# Nanobody designs against a Paenibacillus DUF4279 protein

The starting design is a 120-residue nanobody that reaches across the strands and adjoining loops of a DUF4279 domain-containing protein from Paenibacillus. All structures here are computer models, and all binding effects are predicted from them rather than measured.

Target sequence: MSIRGNCALCFTDSQLNHSEISRILKLTPSTVIERGQVISEALKKKSDTSKWIYKEPILQGEEVSQTLTRLLERLDHEVINNVIRKSNNSCIAIYINSEMAQIGFELSNKAINLLSKFDLRLDIHILSFGLAED

Starting nanobody: QVQLVESGGGLVQAGGSLRLSCAASGSIFDILMMGWYRQAPGKQREVVATSISEDTTRYADSVKGRFTISRDNDKNTVDLQMNNLKPEDTADYYCRAAVRLLDNPPLDYWGQGTQVTVSS

Predicted starting complex, target first:
């Protein structure tokens, strides 16, 4: 299977600064973006928001649910609520891409039950480089 | 904002060759994927060739051995060398790019197309 990507925890436009989020969650962010920061040199695109992002990469041979579970197991639901309530947007994002025209993945019962304990929106982004023939 | 501009299309006799080029504004080393797609009249758009991170390429079965995709990071282009052209290769050819951002997800762009006509 040629699925690549990551599962990420993202807080957007938080009242907390990025150091505070890291300290509260006891996590080192993968990416910190400030409002106005260049986020693509090719496009000359700047961010309209501030973001704190922690990513778990989908490892070779790993299913998406395993990656998601590993991310969620790092989180304490009582602690994270302090950050969620102070952020304009909070989500878990699943980003996947593949050269396959048809892309599928499963969310296990364990991952779903674990996700349900958090007040987080789930965003799924799928980018296929193929097109279905019909 | 961002534009992909195709060139190199035209009329060619069967057995001939054409080289399509696609230029992107900015640097293409920020690009996750570039690819060529085609659409014949009355048909759905189909993948012809893709290049992911410069070391992974895929080709449609109908073009394998005849077409070659390549990137040129110095010129910010992706090219499609089309050899031994057949009338069934007649189509509008489109360039596509998925551009990486620091945040997720990448942005997806399409060119406006260039016509290739292969006469028998």
């Amino acid at each position: 299977m040629s699925i690549r990507g990551n599962c990420a925890l993202c807080f957007t436009d938080s009242q907390l600064n990025h150091s505070e989020i890291s300290r509260i969650l006891k996590l080192t962010p993968s990416t910190v973006i400030e409002r106005g920061q260049v986020i693509s040199e090719a496009l000359k695109k700047k961010s309209d928001t501030s973001k704190w992002i922690y990513k778990e990469p989908i490892l070779q041979g790993e299913e998406v649910s395993q990656t998601l579970t590993r991310l969620l197991e790092r989180l304490d639901h009582e602690v994270i609520n302090n950050v969620i309530r102070k952020s304009n947007n909070s989500c878990i994002a699943i980003y996947i891409n593949s050269e396959m025209a048809q892309i599928g993945f499963e969310l296990s019962n364990k991952a779903i039950n674990l996700l349900s304990k958090f007040d987080l929106r789930l965003d799924i982004h799928i980018l296929s480089f193929g097109l279905a023939e019909d | 904002q961002v534009q992909l501009v195709e060139s190199g299309g035209g009329l060619v006799q069967a057995g001939g060759s054409l080289r399509l080029s696609c230029a992107a504004s900015g640097s293409i080393f920020d690009i996750l994927m570039m690819g060529w797609y085609r659409q014949a009249p009355g048909k759905q758009r189909e993948v012809v060739a893709t290049s992911i991170s410069e070391d992974t390429t895929r080709y449609a079965d109908s073009v394998k051995g005849r077409f070659t995709i390549s990137r040129d990071n110095d010129k910010n282009t992706v090219d499609l060398q089309m050899n031994n052209l057949k009338p069934e290769d007649t189509a509008d050819y489109y360039c596509r790019a998925a551009v990486r951002l620091l945040d997720n997800p990448p942005l997806d762009y399409w060119g406006q197309g260039t016509q290739v006509t292969v006469s028998s």

Numbering is sequential along each chain, not an antibody scheme. The binder's Leu32, Met33 and Ile52 gather around target Phe129, while its Tyr37 and Arg96 hydrogen-bond to the backbone of target Phe129 and Ser128, respectively. CDR3 stretches from target Leu127 and Tyr95 to the loop bearing Ile39 and Leu43. Each design changes the binder and is compared with the incumbent, the best design up to that point.

Design 1. Val99Arg: a worse binder, by prediction. Val99 in CDR3 rests against target Leu43, whereas the arginine variant cannot be placed reliably on the target. A long, charged side chain probably suits this hydrophobic contact poorly.

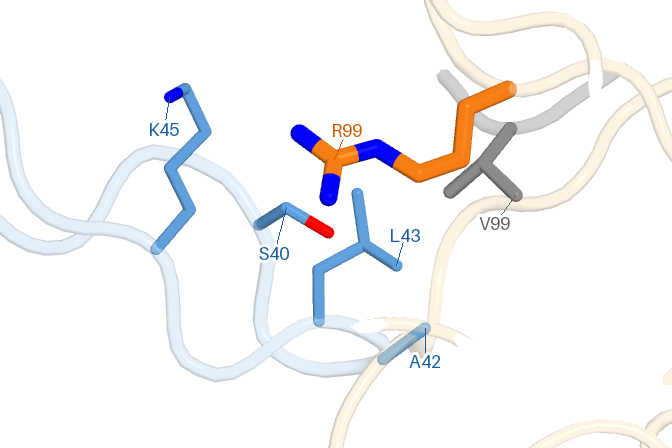
Val99Arg laid onto the earlier pose near target Leu43 and Lys45, with the old side chain gray, the new one orange and target residues blue. Throughout, dashed lines are the polar contacts of just the one model drawn; a bond that most other predictions lack is treated as absent in the text.

Design 2. Phe29Pro/Pro106Tyr shifts predicted binding favorably, and this design becomes the incumbent. Position 29 in CDR1 makes no lasting contact as either residue. In CDR3, Pro106 meets only target Leu127, but tyrosine also covers Tyr95 and Ile96 and hydrogen-bonds to Asn97. The binder's Pro105 loses its contacts. A broad ring with a polar tip plausibly fits these strands well, though the two changes are not tested separately.

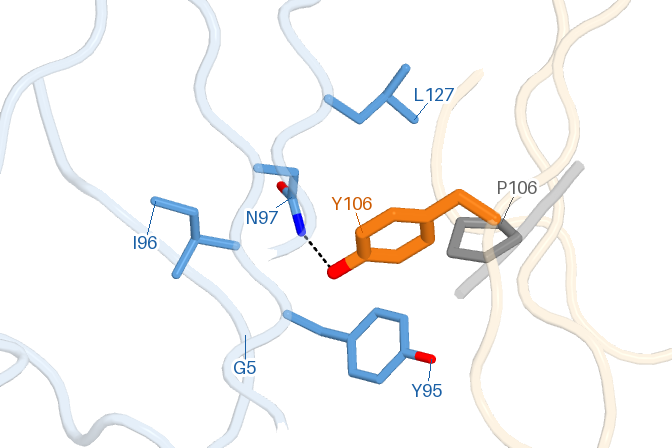
Pro106Tyr beside target Tyr95, Ile96, Asn97 and Leu127.

Design 3. The Arg58Ile/Tyr106Arg variant is predicted to bind far more weakly than the incumbent. Arg58 in CDR2 forms a salt bridge with target Glu99, and Tyr106 lies across the strands. With both replaced, the model finds no dependable binding position. Losing the charge pair, the ring or both could be responsible.

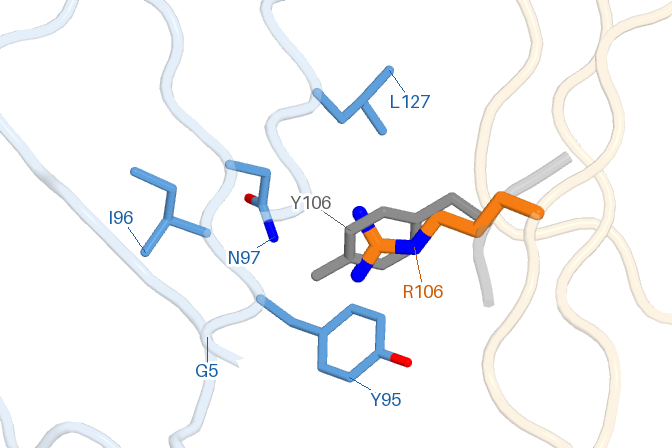
Tyr106Arg with target Tyr95, Ile96, Asn97 and Leu127.

Design 4. Against the modelled target, Ile52Leu performs about on par with the incumbent and is not kept. This CDR2 residue still touches target Arg4 and Phe129 but no longer Glu99, and other contacts come and go. The two similar hydrocarbon side chains seem interchangeable here.

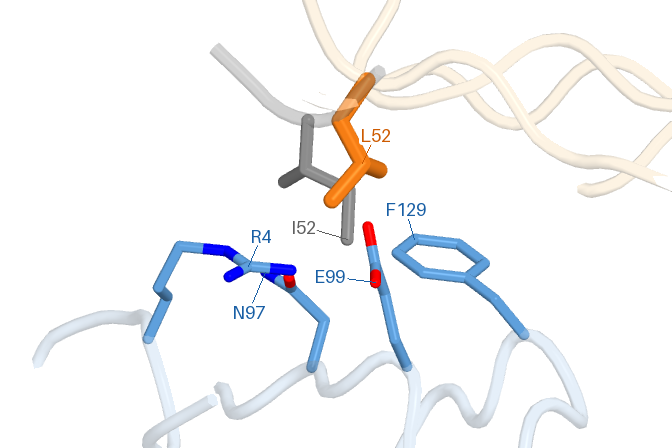
Ile52Leu among target Arg4, Asn97, Glu99 and Phe129.

Design 5. For Ile52Arg/Asn104Ser, the predicted call is enhanced binding, and both changes carry forward. Unlike isoleucine, Arg52 forms a salt bridge with target Glu99 and a hydrogen bond with Asn97, which may outweigh its closeness to the positive Arg4. In CDR3, Asn104 hydrogen-bonds to target Asn6 and leans on Tyr95, while serine makes a backbone hydrogen bond to Tyr95. This design alone cannot divide the credit.

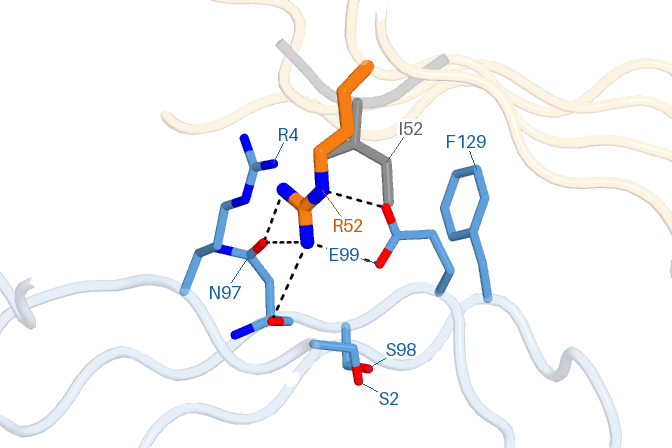
Ile52Arg with target Arg4, Asn97, Glu99 and Phe129.

Design 6. In silico, Arg96Tyr should lower affinity for the target. Arg96, at the base of CDR3, hydrogen-bonds to the backbone of target Ser128, whereas tyrosine only grazes Leu127. The binder's Arg100, Ser104 and Tyr106 also lose hydrogen bonds, suggesting that the arginine helps seat the whole loop.

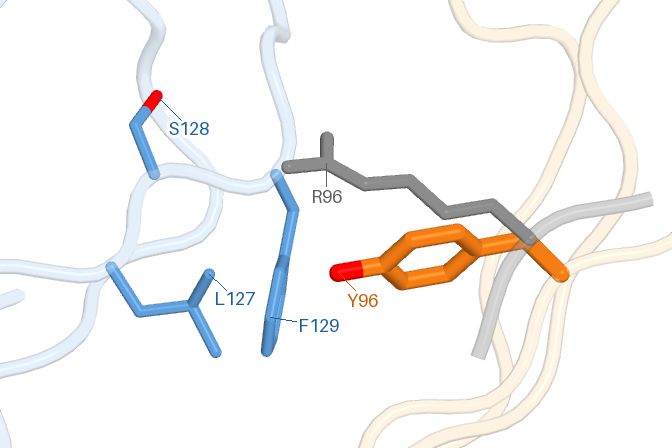
Arg96Tyr next to target Leu127, Ser128 and Phe129.

Design 7. Leu101Ala: a predicted loss of binding. The CDR3 leucine lies against target Ile39 and Ser40, and alanine appears too short to reach them. The neighboring binder residue Arg100 loses its contacts too.

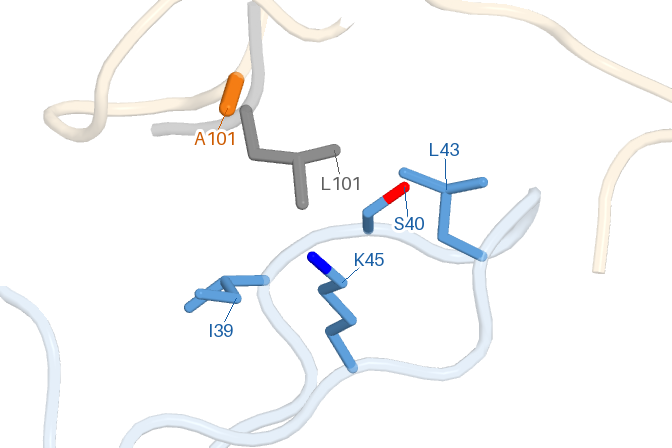
Leu101Ala facing target Ile39, Ser40, Leu43 and Lys45.

Design 8. Gly35Leu/Ser104Ala, placed in the incumbent, shifts computed binding very unfavorably. Leu35, at the end of CDR1, reaches target Phe129 where glycine makes no contact, but Ala104 lacks serine's backbone hydrogen bond to target Tyr95. The binder's Arg96 and Tyr106 also lose their bonds to the target backbone. Added bulk at 35 may unsettle the fit, although neither change is isolated.

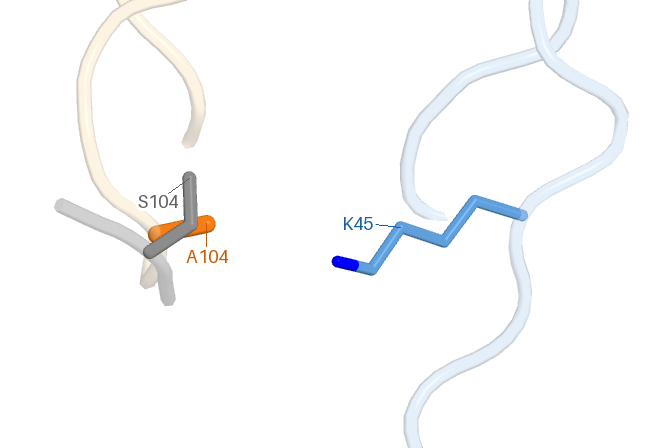
Ser104Ala with target Lys45.

Design 9. The Tyr109Phe variant is essentially no different from the incumbent in predicted binding, so tyrosine stays. Either ring, at the end of CDR3, only brushes target Leu43. The hydroxyl seems to contribute little.

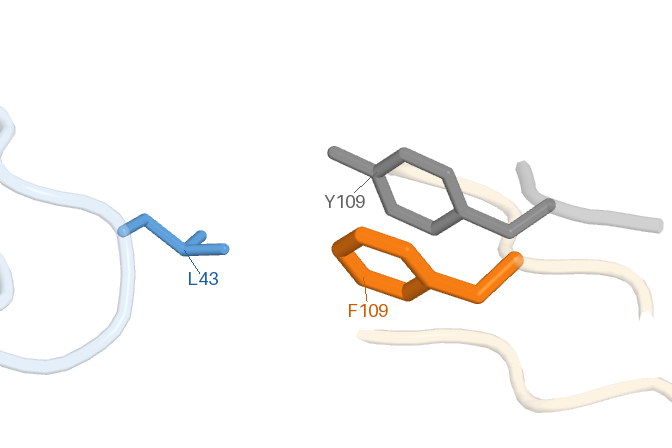
Tyr109Phe near target Leu43.

Design 10. Ala98Met/Tyr109Leu is expected to perform far worse than the incumbent. Ala98 in CDR3 sits against target Leu127, and methionine extends to Asn97 and Phe129 as well. Leu109 gives up the faint contact with target Leu43, and the binder's Arg100 loses its hydrogen bond to target Asn6. Methionine may crowd the interface, or the ring at 109 may support the loop; the contacts do not settle which.

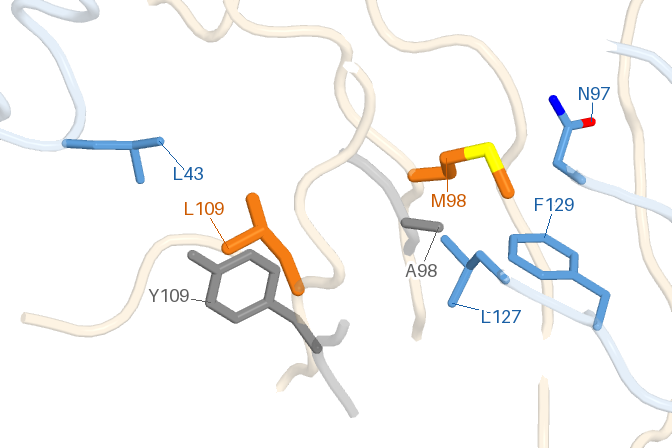
Ala98Met and Tyr109Leu with target Leu43, Asn97, Leu127 and Phe129.

Design 11. For Arg100Gln, the prediction is enhanced binding, which makes this the incumbent. Arg100 in CDR3 hydrogen-bonds to target Asn6 and rests on Tyr95, but it also lies near the positive Lys55. Neutral glutamine only skims Tyr95, and the binder's Ser104 loses its backbone hydrogen bond. Relief from charge repulsion probably outweighs the lost contacts.

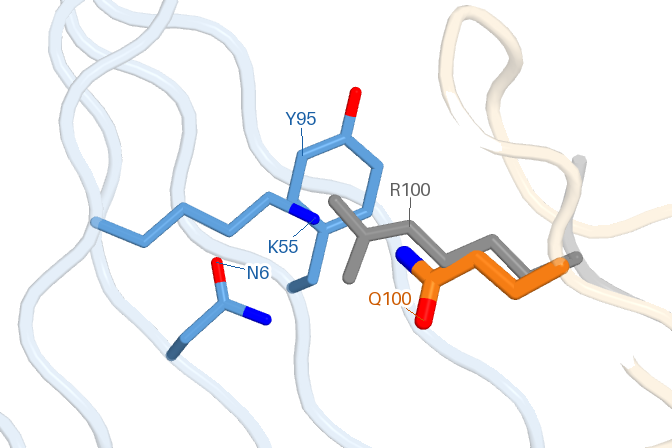
Arg100Gln with target Asn6, Lys55 and Tyr95.

Design 12. In the model, Arg52Leu/Ser104Asn should lower affinity. Leucine keeps contact with target Arg4 and Phe129 but cannot make arginine's bonds to Asn97 and Glu99. Asn104 hydrogen-bonds to target Lys55 and sits more firmly on Tyr95 than serine does, apparently without making up the difference.

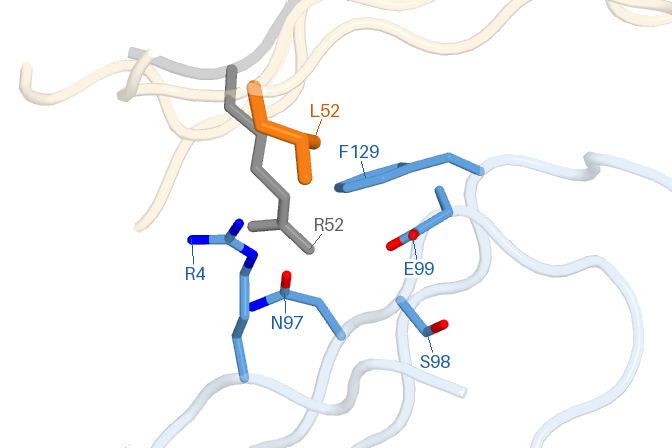
Arg52Leu beside target Arg4, Asn97, Glu99 and Phe129.

Design 13. Arg52Leu/Pro105Lys: a worse binder, as computed. Leu52 again lacks the polar bonds and now touches only target Phe129. In CDR3, Pro105 has no stable contact, while lysine brings a positive charge close to target Lys51. Either effect could count against the design.

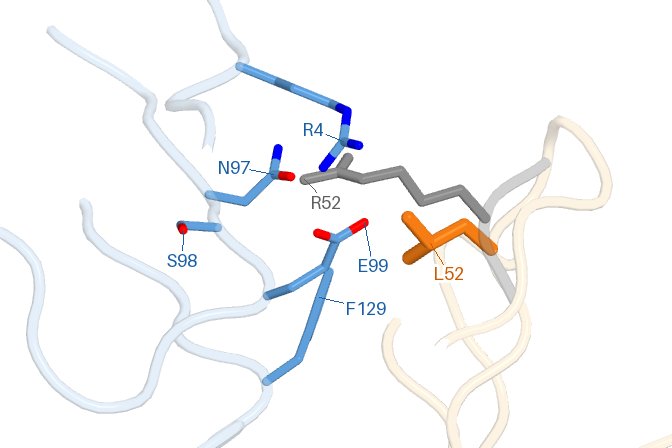
Arg52Leu with target Arg4, Asn97, Glu99 and Phe129.

Design 14. Arg52Leu on its own shifts predicted binding sharply for the worse. The bonds to target Asn97 and Glu99 disappear, and the binder's Thr50 and Ala98 lose touch with target Phe129 and Leu127, respectively. Binder Arg58 takes up a salt bridge to Glu99, but that seems a poor substitute. This isolates the value of Arg52 and suggests that it drives much of the gain in design 5. The contacts do not clearly explain why designs 12 and 13 suffer less.

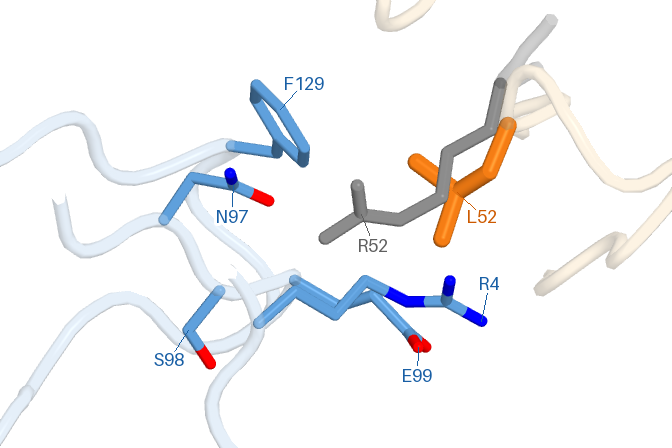
Arg52Leu among target Arg4, Asn97, Glu99 and Phe129.

Design 15. The Ser53Asp/Leu107Tyr variant is a weaker binder than the incumbent in the model. Asp53 in CDR2 forms a salt bridge with target Arg4, where serine has no steady partner. In CDR3, position 107 trades a light touch on target Leu43 for contact with Lys45. The binder's Val47 and Asp103 lose contact with target Gly130 and Ile39, respectively, but the cause of the decline remains unclear.

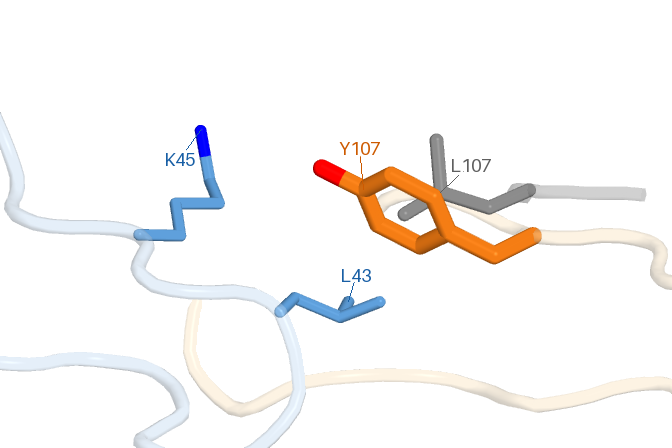
Leu107Tyr near target Leu43 and Lys45.

Design 16. Against the target, Thr56Tyr is predicted to perform worse than the incumbent. Thr56 in CDR2 hydrogen-bonds to target Arg4, whereas tyrosine lies against Arg4 and Glu99 without that bond. The binder's framework gains contacts with target Ala132, but its Val47 and Thr50 lose theirs along target Phe129 to Leu131. The larger ring may nudge the nanobody out of its preferred position.

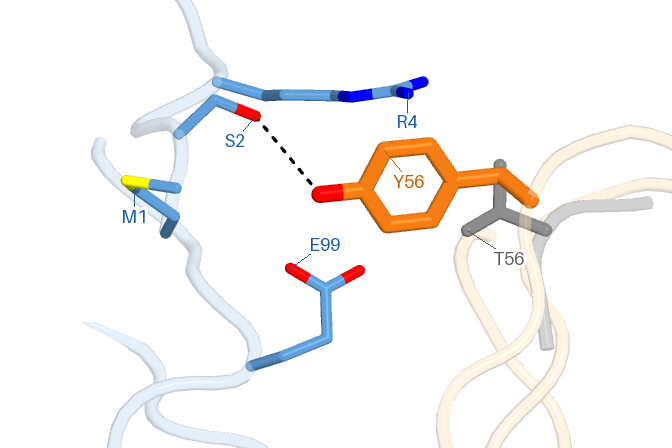
Thr56Tyr with target Met1, Ser2, Arg4 and Glu99.

The best design overall is design 11, carrying Phe29Pro/Ile52Arg/Arg100Gln/Asn104Ser/Pro106Tyr. It is predicted to bind far better than the starting nanobody, and its interface is modelled with confidence.

Final nanobody: QVQLVESGGGLVQAGGSLRLSCAASGSIPDILMMGWYRQAPGKQREVVATSRSEDTTRYADSVKGRFTISRDNDKNTVDLQMNNLKPEDTADYYCRAAVQLLDSPYLDYWGQGTQVTVSS

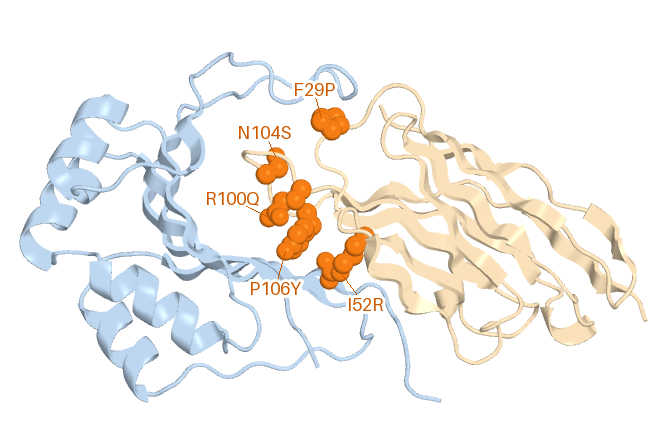
The whole final complex, with the target pale blue, the binder pale orange and the side chains that differ from the start shown as orange spheres.

The predictions favor a binder that surrounds target Phe129 with Leu32, Met33, Tyr37 and Thr50 and adds well-placed polar bonds nearby. The clearest preferences on the binder are arginine at 52 for target Asn97 and Glu99, arginine at 96 for the Ser128 backbone, and threonine at 56 for Arg4. Tyrosine at 106 appears to suit the strands around target Tyr95 and Leu127, though it is never changed alone. The target's Ile39 to Leu43 loop favors hydrophobic partners, with valine at binder position 99 and leucine at 101. Neutral glutamine is preferred at 100, near target Lys55, while 109 accepts tyrosine or phenylalanine.

The predictions argue against arginine at 99 or 100, leucine in place of Arg52, alanine at 101, and tyrosine at 56 or 96. Extra bulk at 35 or 98 is also suspect, on the weaker evidence of paired changes.